The target was a peptidase inhibitor I78 family protein from Acetobacteraceae, or possibly one domain of it.

Target sequence: MNRLAAAVLLLSVATACAQPAEGCLRHQAGFAALIGGSPEAARAALERMPGIRSVRVGGPDTPMTRDYRPDRATVLVEGGVVRSITCG

Starting minibinder: GYEPIKYTVKYKPKGKKEKTYNDMEMHVPEGAPPPDSITFETMKGNVFTVPSKYATKVTFDGNTLEFKLQ

In silico complex, binder last:
Amino acid sequence: MNRLAAAVLLLSVATACAQPAEGCLRHQAGFAALIGGSPEAARAALERMPGIRSVRVGGPDTPMTRDYRPDRATVLVEGGVVRSITCG
Amino acid sequence: GYEPIKYTVKYKPKGKKEKTYNDMEMHVPEGAPPPDSITFETMKGNVFTVPSKYATKVTFDGNTLEFKLQ
Repeated sequence: MNRLAAAVLLLSVATACAQPAEGCLRHQAGFAALIGGSPEAARAALERMPGIRSVRVGGPDTPMTRDYRPDRATVLVEGGVVRSITCG
Repeated sequence: GYEPIKYTVKYKPKGKKEKTYNDMEMHVPEGAPPPDSITFETMKGNVFTVPSKYATKVTFDGNTLEFKLQ
């Protein structure tokens, strides 16, 4: 029985949920509808979302800085279509 | 808030053509001094740290990143 491991995982999850949703993260549920579509359409849709003030677009090899913005969406494009959208 | 620092990066992944990224931005908290270094990461996990105030060209594992001030 591995009681200590289970307790630690539960506490970690609860602690991670303490921060309020920020500008980009509030729209995260809507990102799925943009996956597989055109990067241009995704950028336009994201730019219309209240609280998203910056959209950066790149491929798997695009170098991006390690800074954090709660109002920025990052769009990964591969093969001409949107593969993922993340906030930060 | 945040203030942008703008720069240009040229990046050549191993076995692929070099690409130039103009209008790259790093954002720093308002009133903070600019950082001494900038760290770049690709989705494939390549990581490069360069001095923020000097033009720099670095190569690791066949991948080359060239950083230039604007």

All structures and outcomes below are a model's predictions, plausible but never measured.

## Mutant 1: Y7N+E41V+T42Y

Binder Y7 rested on target T65. In binder strand 3, E41 paired backbones with target M64 and salt-bridged target R66, while T42 lay against target D61, T62 and P63. Predicted affinity fell sharply from the starting design, which remained the incumbent. No reliable pose emerged, so a lost charge pair and crowding by tyrosine are only suspects.

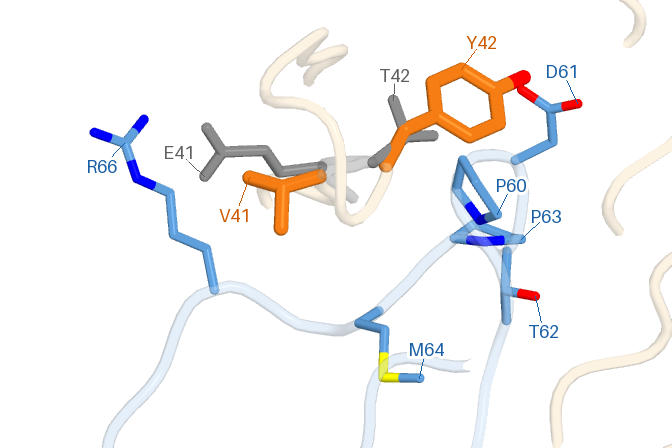
E41V+T42Y near target P60 to M64 and R66, with old side chains gray, new ones orange and target residues blue. The close-ups each come from a single predicted structure, whose polar contacts are dashed; the text goes by what most predictions agree on, which may be fewer bonds.

## Mutant 2: Y11Q+K44I

Binder Y11 touched target D61 and P63; K44 bonded backbone to backbone with target P60 and salt-bridged target D61. The affinity prediction went down. Q11 hydrogen-bonded to target D61 and I44 kept the backbone bond, but the salt bridges from binder positions 16 and 44 vanished. Reduced aromatic cover of target P63 may also have hurt.

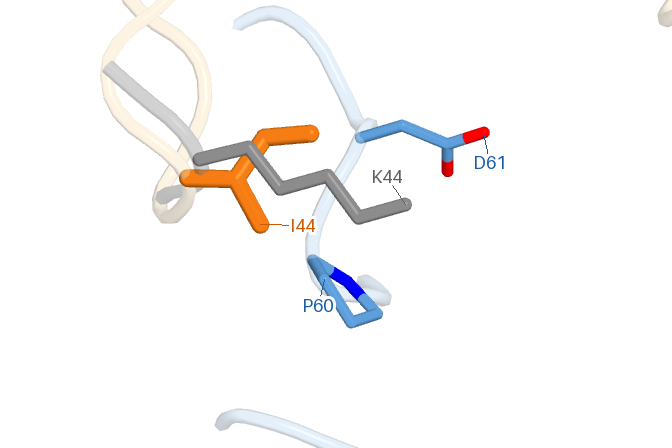
K44I beside target P60 and D61.

## Mutant 3: M43V+K44S

Binder M43, like K44, held target P60 through packing and a backbone bond. This mutant was expected to bind about as tightly as the incumbent and was not kept. Both backbone bonds survived, V43 reached target L76, and S44 hydrogen-bonded to target P60 and D61, perhaps offsetting the missing salt bridge.

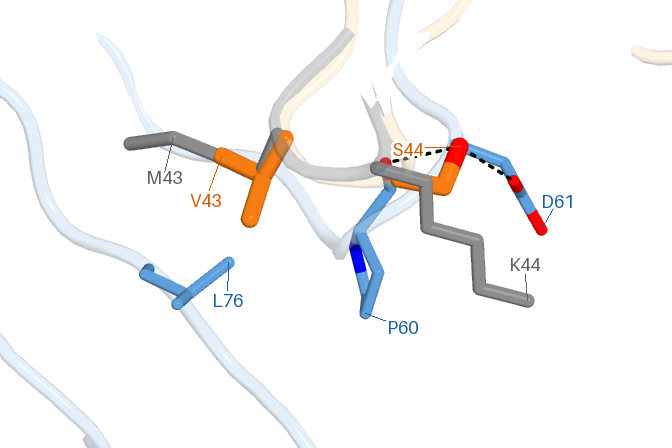
M43V+K44S with target P60, D61 and L76.

## Mutant 4: Y7W+I38V

Binder Y7 leaned on target T65, which I38 only grazed. Against the incumbent, modelled binding was weaker. W7 found no lasting contact and V38 stayed marginal, suggesting that the larger ring could not take tyrosine's place.

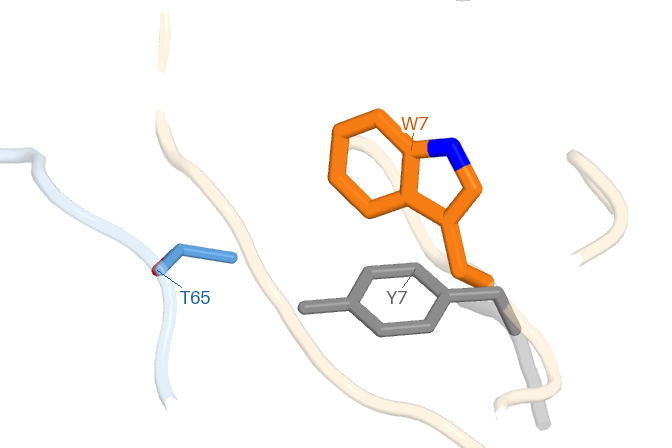
Y7W near target T65.

## Mutant 5: T39W+M43T

Binder T39 and M43 made backbone bonds and packed with target R66 and P60, respectively. Predicted affinity decreased. Those contacts persisted and T43 added target L76, although binder V47 left target R66. The contacts offer little explanation.

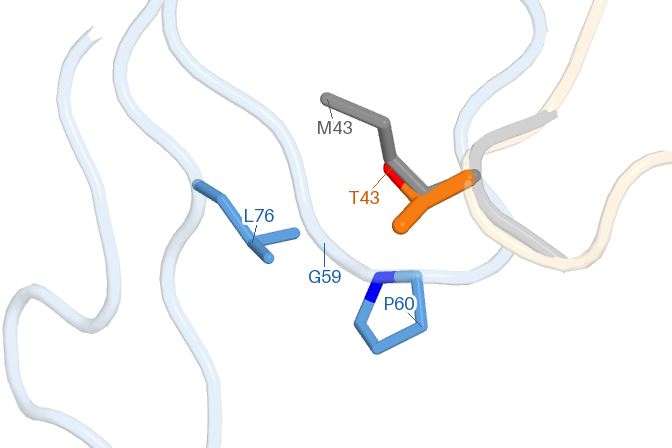
M43T with target G59, P60 and L76.

## Mutant 6: K16M+I38Y

Binder K16 salt-bridged target D61, and I38 brushed target T65. The computed affinity came back lower. M16 hardly reached the aspartate and Y38 made no stable contact. Losing the charge pair is a plausible cause, though the tyrosine's bulk could share the blame.

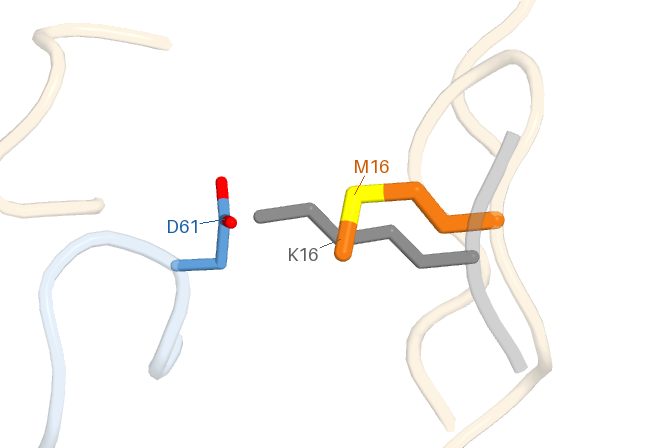
K16M beside target D61.

## Mutant 7: V47W+L65V

Binder V47 sat against target R66, and binder L65 against target P63. With these swaps, the binder was expected to bind less tightly. Neither replacement held contact, valine presumably being too short. Binder F48 met target P63 as binder T42 left it, apparently without making up the loss.

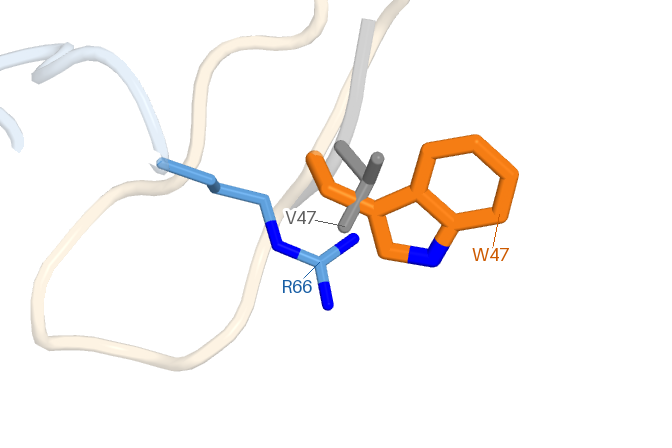
V47W near target R66.

## Mutant 8: T42R+M43L

Binder T42 lay along target D61 to P63, and M43 held target P60. Compared with the incumbent, predicted binding was far weaker. The model could not place the binder confidently. As in mutant 1, a large residue had replaced T42, hinting at limited room there.

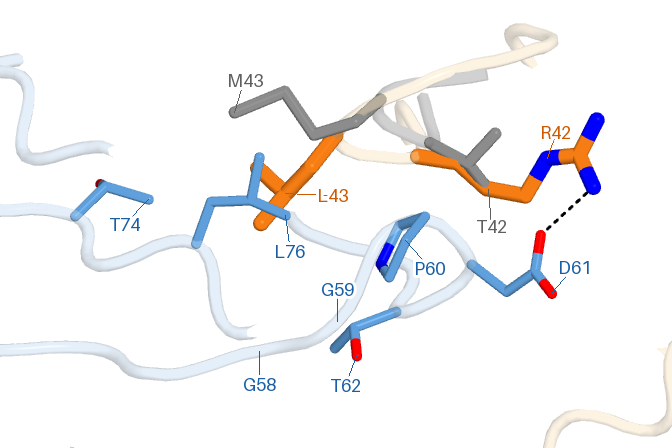
T42R+M43L with target G58 to T62, T74 and L76.

## Mutant 9: H27Q+F40W+K44R

Binder H27 hydrogen-bonded to target D67 and R69, F40 covered target P63 and T65, and K44 engaged target P60 and D61. Predicted affinity dropped steeply. Tryptophan may have crowded the interface, but without a trustworthy pose the cause stayed open.

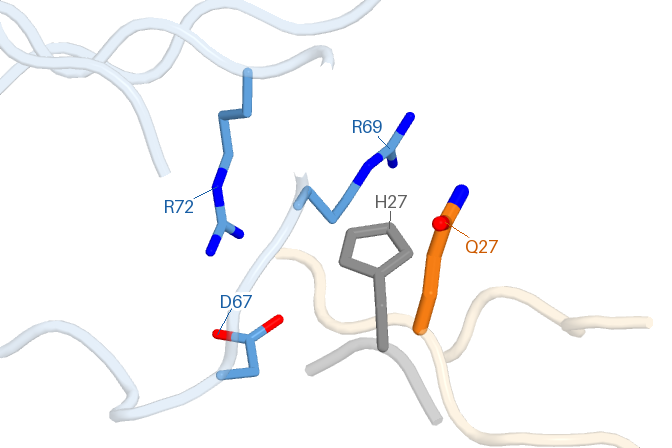
H27Q laid onto the earlier design's pose, with target D67, R69 and R72.

## Mutant 10: T8S+K44R

Binder T8 had no regular target partner, whereas K44 held target P60 and D61. The affinity prediction went up, making this the incumbent. S8 stayed off the interface, and R44 retained lysine's backbone bond and salt bridge. Arginine's broad guanidinium group may suit the aspartate better, but neither swap was tested alone.

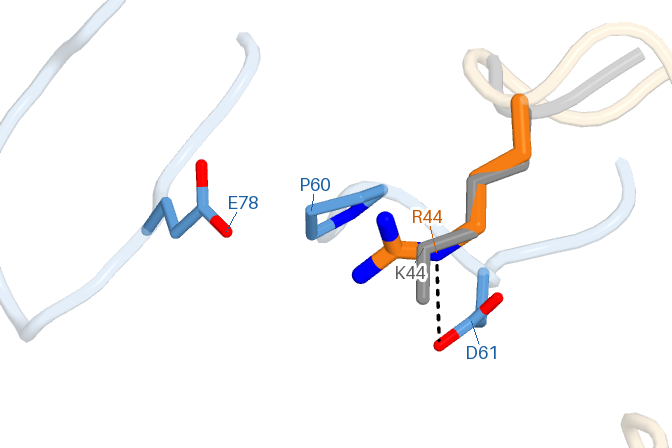
K44R with target P60, D61 and E78.

## Mutant 11: M43W+L65V

Binder M43 now touched target P60 and L76, while L65 met target P63. The mutant was expected to bind less tightly. W43 preserved its contacts, but V65 and binder T42 both lost target P63. That echo of mutant 7 points tentatively to the shortened leucine.

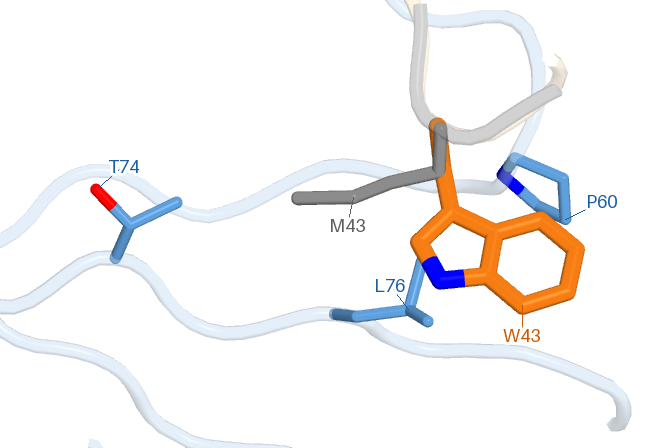
M43W with target P60, T74 and L76.

## Mutant 12: T39I+E41P

Binder T39 and E41 paired backbones with target R66 and M64, and E41 also salt-bridged that arginine. Next to the incumbent, modelled binding was much weaker. No dependable pose remained. Proline lacks both an amide hydrogen and a charge, so it could have disrupted strand pairing and the salt bridge together.

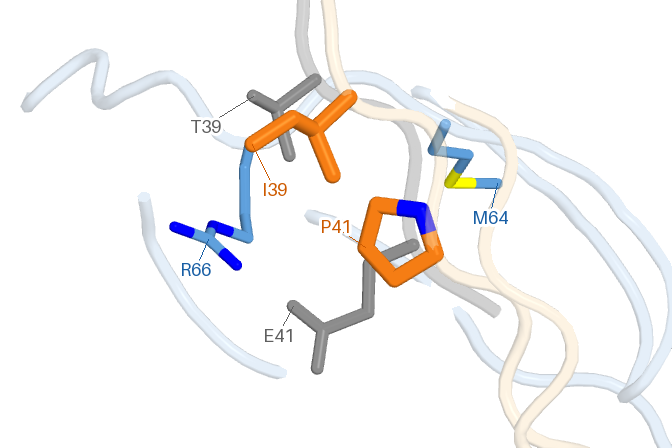
T39I+E41P beside target M64 and R66.

## Mutant 13: Y2E+R44W

Binder Y2 rested on target R69, and R44 gripped target P60 and D61. Predicted affinity decreased greatly. E2 salt-bridged target R69 but approached the like-charged target D71. W44 still touched target P60 but had neither backbone bond nor salt bridge, probably loosening that binder loop.

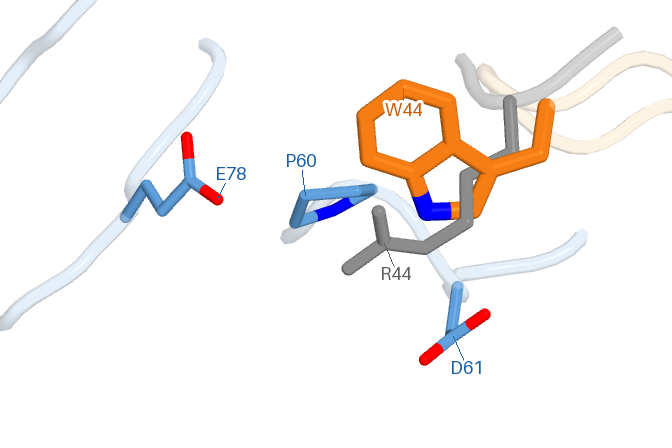
R44W with target P60, D61 and E78.

## Mutant 14: I38V+T39N+F40M

Binder I38 touched target T65, T39 paired with target R66, and F40 covered target P63 and T65. The computed affinity moved down. N39 kept the pairing, M40 added target M64, and V38 only skimmed target T65. Trading away a β-branched threonine and a rigid ring may have made the strand less stable.

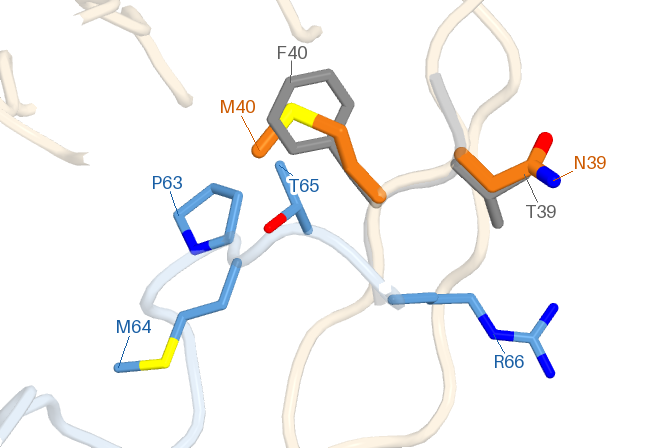
T39N+F40M along target P63 to R66.

## Mutant 15: P29E+A55S+F60K

Binder P29, A55 and F60 all lacked consistent target contacts. The mutant was expected to bind less tightly. The replacements made none either, so the effect was presumably indirect, perhaps from lysine disturbing the fold around strand 5.

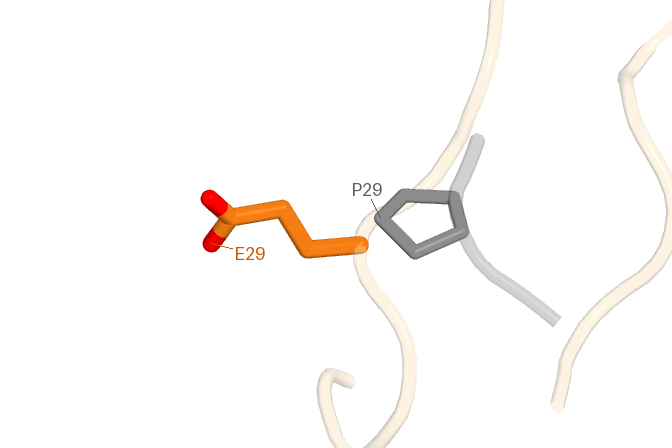
P29E, with no target residue near enough to draw.

## Mutant 16: M26P+P29E+M43K

Binder M26 touched target T65 and D67, P29 had no partner, and M43 met target P60 and L76. Versus the incumbent, this mutant was predicted to bind tighter, and it took over. K43 kept methionine's contacts, E29 made none, and P26 grazed target R69. Several packing contacts disappeared, so the contacts do not explain the gain; proline may have stiffened the loop.

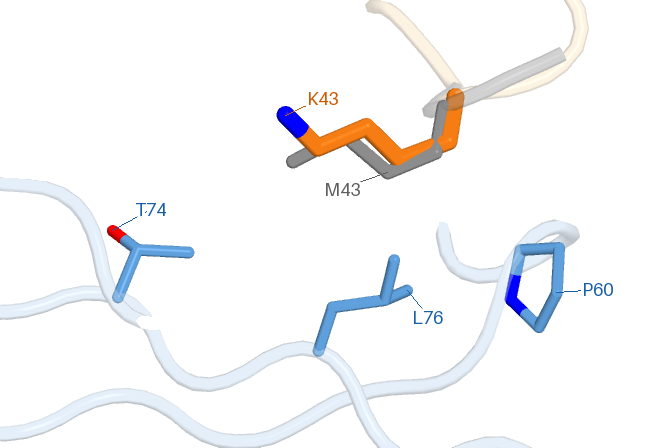
M43K with target P60, T74 and L76.

## Mutant 17: R44Q+V47I

Binder R44 held target P60 and D61, and V47 leaned on target R66. Predicted affinity fell heavily. Q44 hydrogen-bonded to target D61 but lost the salt bridge and backbone bond, while I47 scarcely reached target R66. Since neutral serine had been tolerated with that backbone bond intact, charge alone probably was not the explanation.

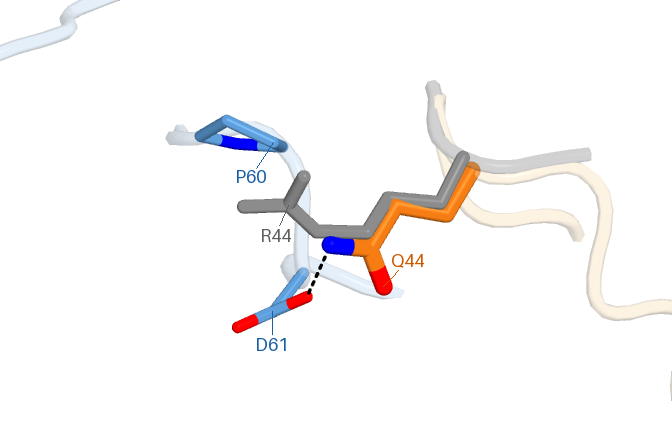
R44Q beside target P60 and D61.

## Mutant 18: H27L+A55S

Binder H27 by now only packed against target R69, and A55 had no stable contact. The mutant was expected to bind more tightly and became the incumbent. L27 merely brushed target T65 and R69, and S55 stayed clear, but binder E25 gained a salt bridge to target R72. A loop adjustment may have brought those charges together.

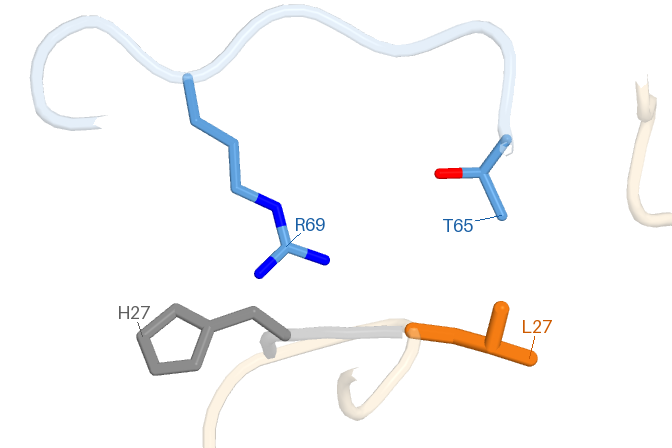
H27L near target T65 and R69, with the old binder laid onto the new pose.

## Mutant 19: E25P+Y54D

Binder E25 hydrogen-bonded to target S54 and salt-bridged target R69 and R72; binder Y54 had no steady partner. Against the incumbent, predicted binding was weaker. Neither replacement engaged the target. Removing the carboxylate from that basic patch is the likeliest reason, though Y54D may have contributed.

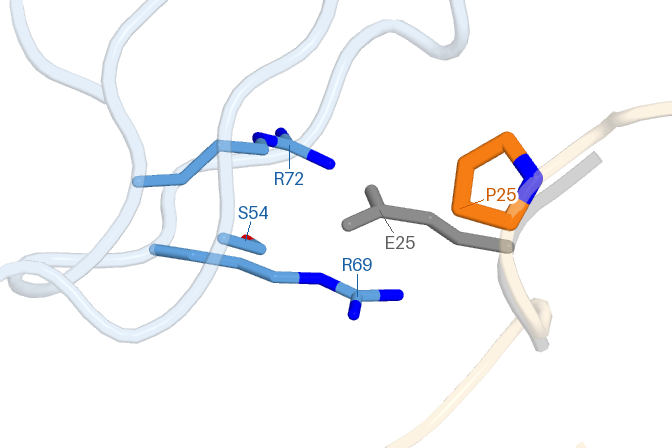
E25P with target S54, R69 and R72.

## The final design and its interface

Mutant 18 was the best overall, carrying T8S+M26P+H27L+P29E+M43K+K44R+A55S. It was predicted to bind far better than the start, with a confidently modelled interface.

Final sequence: GYEPIKYSVKYKPKGKKEKTYNDMEPLVEEGAPPPDSITFETKRGNVFTVPSKYSTKVTFDGNTLEFKLQ

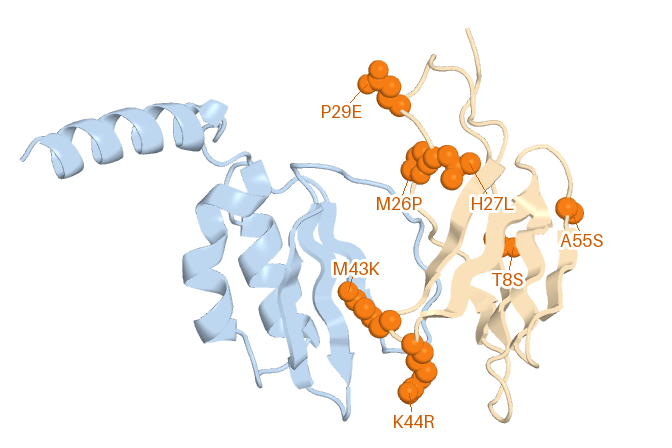
The final complex, target pale blue and binder pale orange, with side chains changed from the start as orange spheres.

The predictions favored a binder that follows the target's P60 to R66 loop, with backbone bonds from binder 39 to target R66, 41 to target M64, and both 43 and 44 to target P60. Complementary charges flanked that pairing: binder K16 and R44 at target D61, E41 at target R66, and E25 at target R69 and R72.

For packing, they favored binder Y11, Y21 and L65 around target P63, F40 on target T65, and compact threonines at binder 39 and 42. Binder position 43 kept its contacts with varied side chains. Because swaps always came in groups, the cautions are inferences: in the binder, avoid bulk at 42, proline in the pairing strand, shortening L65, stripping the charge from 16, 25 or 41, and anything that costs position 44 its backbone bond.